Q: The target is a DUF7674 domain-containing protein from Bacillales, possibly a single domain of it: MEYKDLAIHFTDEFEEYKCDLQEHIEFYGETLNHVFFGEYTNYFLELIGKEKDIPKIKNLFDYLELMATSGDDDVKDLLSVTILAQLGDSKMLLKNAYKYMGSQTRKASNEIEMFWGRN

The starting design is a 65-residue minibinder: MAFLGGRRLSKAELEELAEELVREAEELRASSPPDTDEAEIVAAVAARHDIPPHAFFRYVYQGPQ

Where do they meet?

A: All structures and binding effects here are computed, not measured. The site is mostly helical. The binder's opening loop and first helix reach target Phe27, Tyr28 and Glu30. Its second helix rests on target Phe115 and Trp116, and its third runs from target Asp89 past Val81 to Leu32, His34 and Val35.

Q: What is expected of R8K with K11R, relative to the start?

A: Binding is likely much impaired. Originally, Arg8 in the binder's loop lies against target Phe27, and Lys11 in the first helix forms a salt bridge with target Glu30. Both replacements preserve charge, yet the candidate cannot be placed reliably, so the cause is unclear.

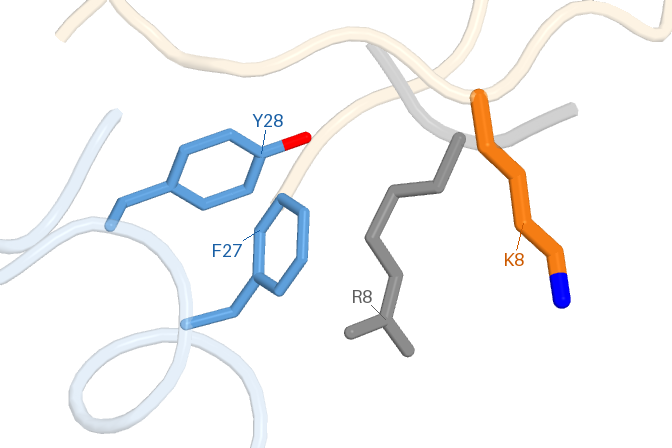
R8K overlaid on the earlier pose near target Phe27 and Tyr28, with the old side chain gray, the new one orange and target residues blue. In every panel, a dashed line is a polar contact in that particular model; some don't hold up in repeat predictions, and the text doesn't count them.

Q: Is K11E with V42L likely to strengthen binding?

A: No, it probably weakens it greatly, and no dependable pose emerges. Glutamate could repel target Glu30, while leucine enlarges a second-helix side chain that touches target Trp116. Either might be responsible.

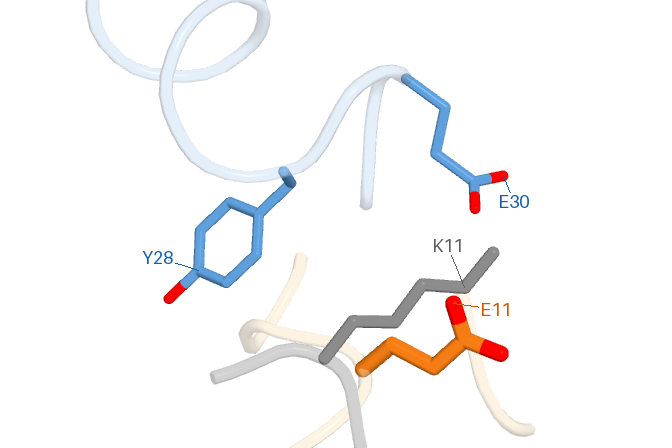
K11E overlaid on the earlier pose near target Tyr28 and Glu30.

Q: How does the candidate with L14F, V42I and H54L compare in affinity?

A: It is predicted to fall far short. In the baseline, binder Leu14 touches target Tyr28, and His54, in the third helix, hydrogen-bonds to target Asp89. Leucine cannot make that bond, and the other replacements add bulk, but the new geometry is too uncertain to interpret.

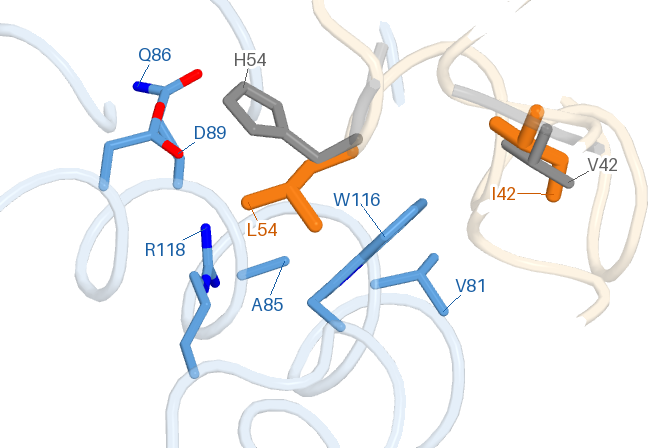
H54L and V42I overlaid on the earlier pose near target Ala85, Asp89 and Trp116.

Q: What is the expected outcome of H54T with F57L?

A: Binding likely improves, making this the baseline. Binder Thr54 keeps target Ala85 and the Asp89 hydrogen bond, trading Gln86 for Trp116. One turn along, Leu57 retains target Val81 and Trp116 but leaves Phe115. Smaller side chains may seat the helix better: binder Arg58 and Tyr61 now reach target Thr82 and Asp77, respectively.

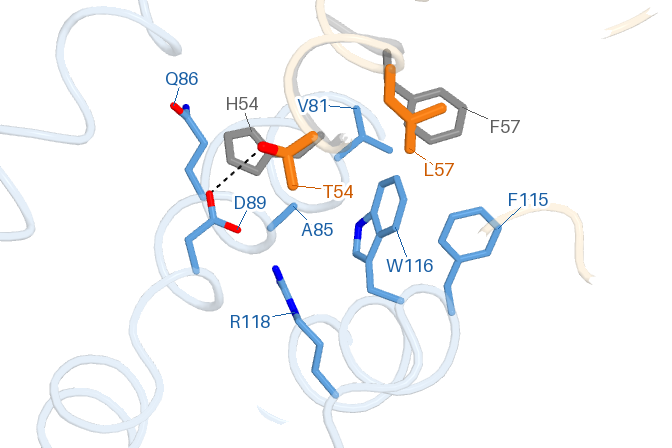
H54T and F57L beside target Val81, Ala85, Asp89 and Trp116.

Q: Are E15R and P52K likely to strengthen binding?

A: Yes, likely, and both carry forward. Binder position 15, in the first helix, has no lasting target contact before or after. Loop residue Lys52 grazes target Asp89, where proline had no steady partner. Charge attraction may help, though the contacts explain little.

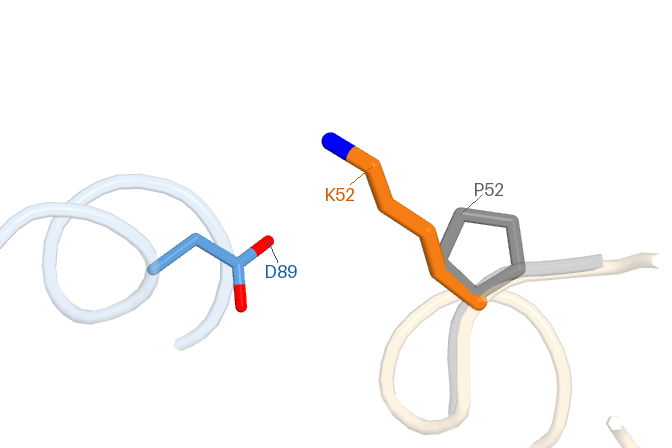
P52K beside target Asp89.

Q: How does T54H with Q62E compare with that baseline?

A: It falls short in predicted affinity. Binder His54 keeps the bond to target Asp89 but loses Trp116. In the third helix, Glu62 preserves glutamine's hydrogen bonds to the backbone of target Asn33, His34 and Val35. The cost may come from lost packing or from confining a charge.

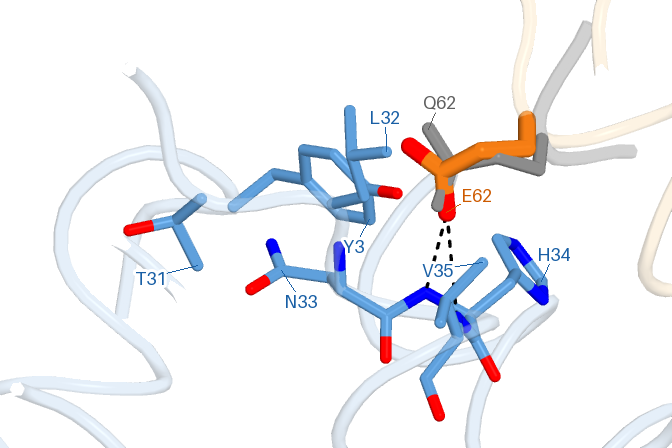
Q62E beside target Leu32, Asn33, His34 and Val35.

Q: What should I expect from A39G with T54R?

A: Binding is likely much impaired. Ala39, in the binder's second helix, nestles against target Phe115 and Trp116. Glycine only skims Phe115 and may loosen the helix. Binder Arg54 forms a salt bridge with target Asp89 but leaves Ala85.

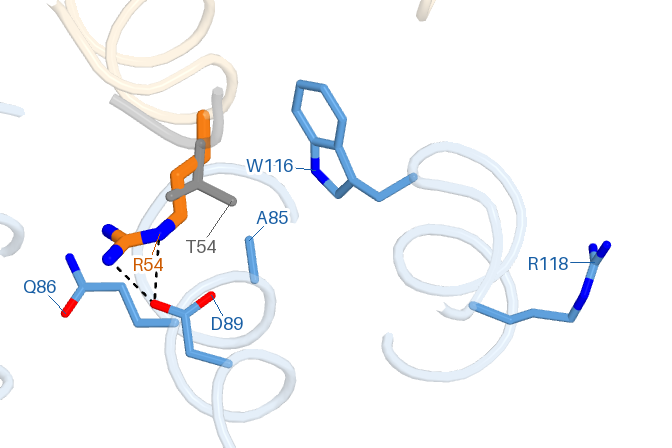
T54R beside target Ala85, Gln86, Asp89 and Trp116.

Q: Would E38K with Q62R strengthen binding?

A: No, it probably weakens it greatly. Binder Lys38 touches target Phe115, as glutamate does. Arg62, however, loses the hydrogen bonds to the target backbone, plausibly because its side chain is longer than glutamine's and cannot accept such bonds.

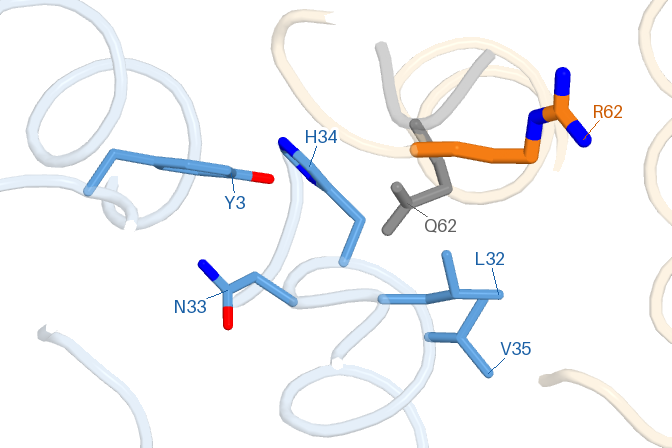
Q62R beside target Tyr3, Leu32 and His34.

Q: How does T54R alone compare?

A: It is predicted to fall short. Arginine keeps target Ala85 and Trp116 and adds a salt bridge with Asp89, so more contacts need not help. Compact threonine may simply fit more easily. The drop is smaller than with A39G included, suggesting that binder Ala39's methyl group matters.

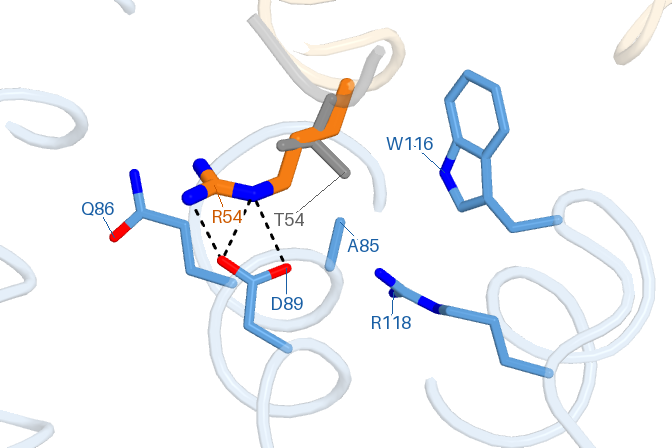
T54R near target Ala85, Asp89 and Trp116.

Q: What is expected of L9F, E38K and A39D?

A: Binding is likely much impaired, with no trustworthy pose. In the baseline, binder loop residue Leu9 makes a backbone hydrogen bond to target Tyr28, while positions 38 and 39 meet target Phe115. Aspartate probably suits that aromatic surface poorly, but its effect is not isolated.

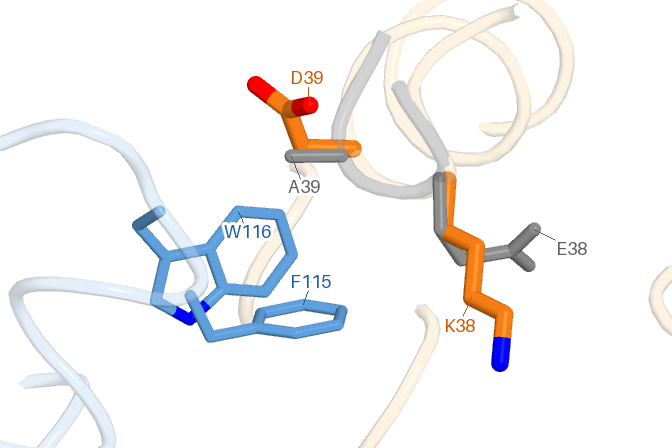
A39D and E38K with target Phe115 and Trp116.

Q: Is A39P with Q62Y likely to strengthen binding?

A: No, it probably weakens it severely. Binder Pro39 retains both aromatic partners, but neighboring Glu38 loses target Phe115, perhaps through backbone distortion. Bulky Tyr62 only brushes target residues 32 to 35, without glutamine's hydrogen bonds.

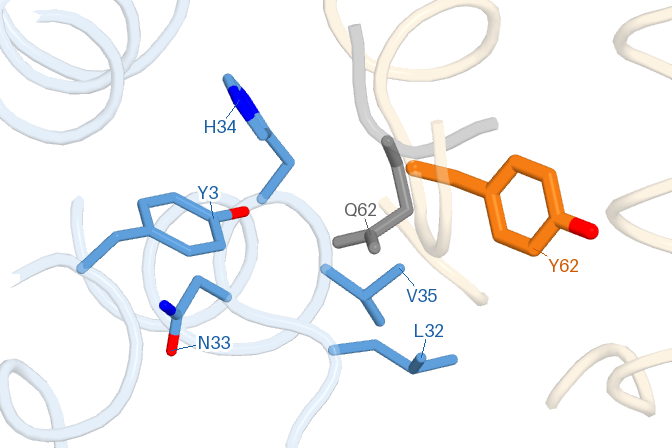
Q62Y beside target Leu32, Asn33, His34 and Val35.

Q: How does M1G with F3Y compare?

A: It is predicted to outperform the baseline and takes its place. In the binder's opening loop, glycine gives up methionine's packing against target Glu39, while Tyr3 lightly touches that residue, where phenylalanine had no steady contact. A more polar tip may suit this acidic neighbor, but the evidence is thin.

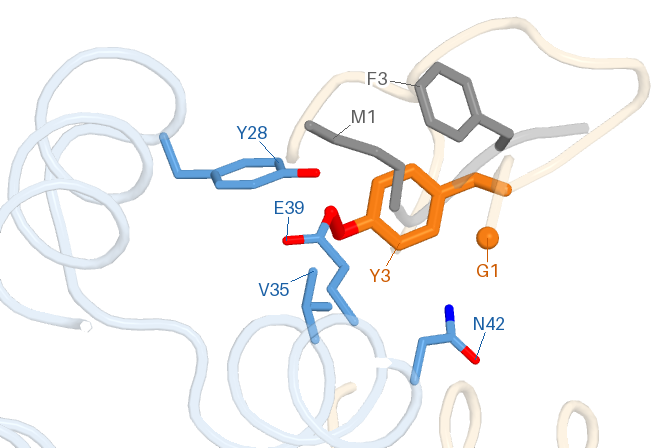
M1G and F3Y near target Tyr28, Val35 and Glu39, with the old binder overlaid on the new pose.

Q: What is the expected outcome of A25Q, A55T and F56A?

A: Binding likely improves, and all three are kept. None of these first- and third-helix positions steadily contacts the target, before or after, so the effect may be indirect. Binder Gly1 gains a backbone hydrogen bond to target Glu39, and binder Leu57 reaches target Phe115, while binder Leu9 and Leu14 release target Tyr28.

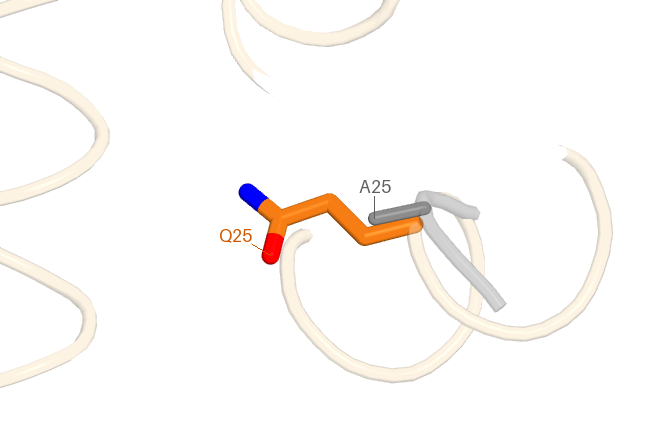
A25Q, with no target residue close enough to draw.

Q: Would A12E with E38V strengthen binding?

A: No, it is probably neutral, so the baseline stays. Binder position 12, in the first helix, remains off the interface. Val38 meets target Phe115 as glutamate does, suggesting that this contact needs no negative charge.

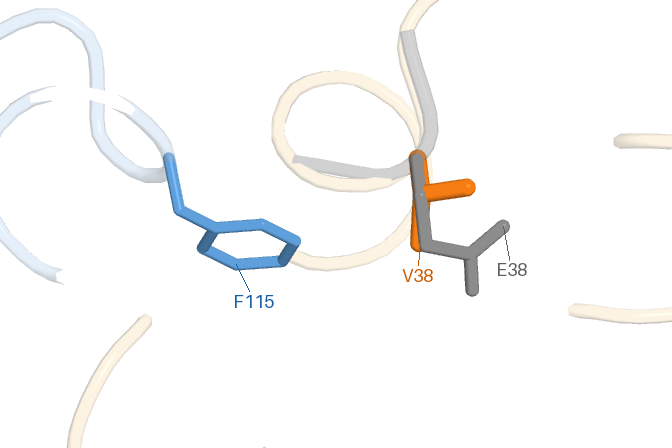
E38V beside target Phe115.

Q: How does P64L compare in affinity?

A: It is predicted to outperform the baseline and carries forward. Neither residue, at the end of the third helix, steadily touches the target. Removing proline may let the terminus settle differently, since binder Gln65 gains a hydrogen bond to target Tyr3. Binder Leu9 and Lys11 also regain target Tyr28 and Leu32, respectively.

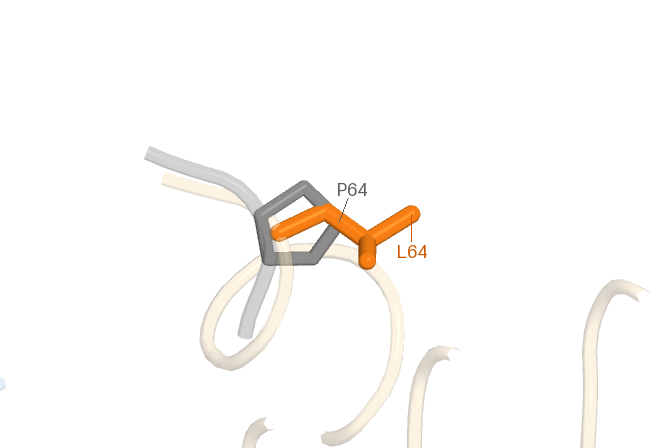
P64L, with no target residue within drawing range.

Q: What should I expect from Y3P with L9I?

A: Binding is likely impaired. Binder Pro3 still grazes target Glu39, and Ile9 keeps the backbone bond to target Tyr28. However, binder Gly1 and Ala2 lose their backbone bonds to target Glu39 and Tyr28, possibly because proline constrains the loop.

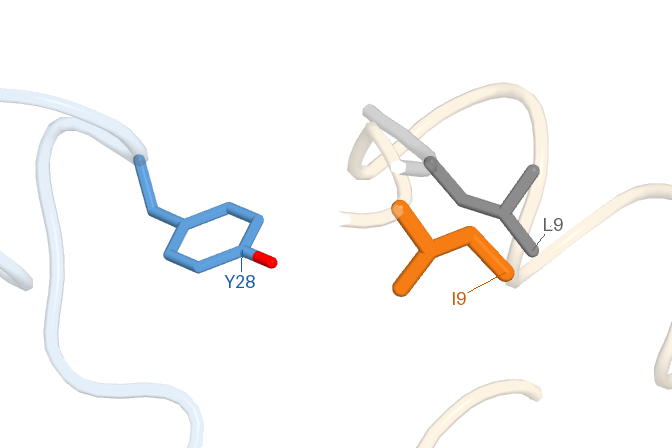
L9I beside target Tyr28.

Q: Are S10T, E19R and Y61R likely to strengthen binding?

A: No, they are probably neutral and are not kept. Binder loop position 10 still skims target Phe27 and Tyr28, and first-helix position 19 stays out of contact. Arg61 preserves tyrosine's packing against target His34, Asp77 and Val81 and adds a salt bridge to Asp77, without evident net benefit.

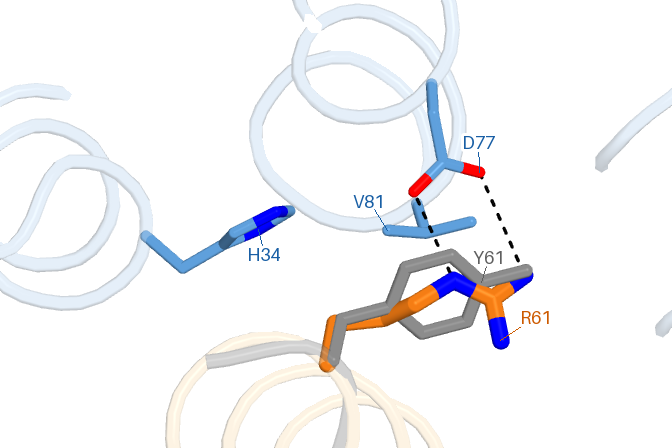
Y61R beside target His34, Asp77 and Val81.

Q: How does Q62L with Q65T compare?

A: It falls short in predicted affinity. Binder Leu62 still lies against target Leu32 and His34, but its side chain cannot hydrogen-bond to the backbone there. At the binder's end, Thr65 loses glutamine's bond and packing with target Tyr3. Either loss could contribute.

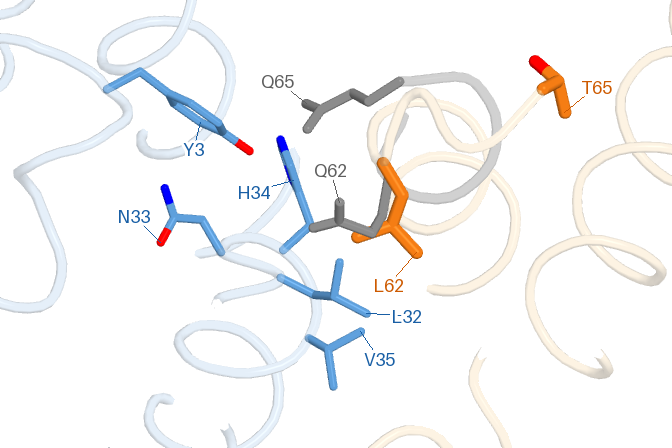
Q62L and Q65T near target Tyr3, Leu32, Asn33 and His34.

Q: Which design comes out best overall?

A: The one carrying M1G, F3Y, E15R, A25Q, P52K, H54T, A55T, F56A, F57L and P64L: GAYLGGRRLSKAELRELAEELVREQEELRASSPPDTDEAEIVAAVAARHDIKPTTALRYVYQGLQ

It is predicted to bind far better than the start, with a confidently modelled interface.

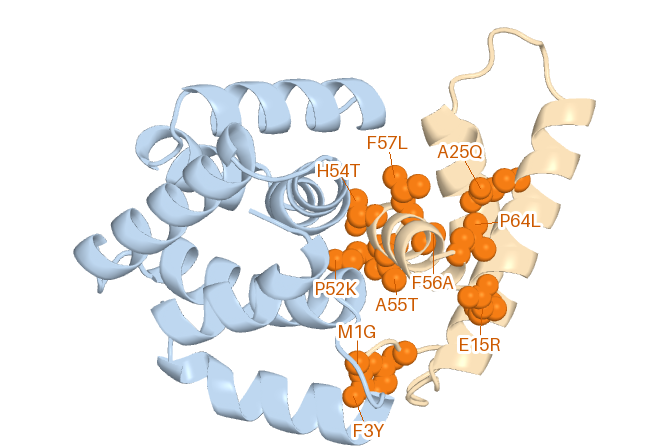
The final complex, with the target pale blue, the binder pale orange and side chains that differ from the start as orange spheres.

Q: What does this target want from a binder?

A: The predictions favor modestly sized nonpolar side chains, binder Ala39, Val42, Pro53 and Leu57, over target Val81, Phe115 and Trp116. Beside target Asp89, they favor a compact hydrogen-bonding Thr54, with Lys52 supplying a salt bridge. At binder position 62, they favor glutamine's neutral amide against the backbone of target Asn33 and His34.

The binder's opening loop adds backbone bonds to target Tyr28 and Glu39. Its Arg8 and Lys11 pair with target Glu23 and Glu30, and its Gln65 reaches target Tyr3 once Leu64 replaces proline. Binder positions 38 and 61 appear to tolerate valine and arginine, respectively, which preserve their packing.

The predictions argue against arginine at binder position 54. Mostly from combined replacements, and so less certainly, they also disfavor glycine, aspartate or proline at 39, proline at 3, and replacing Lys11, Val42 or Gln62.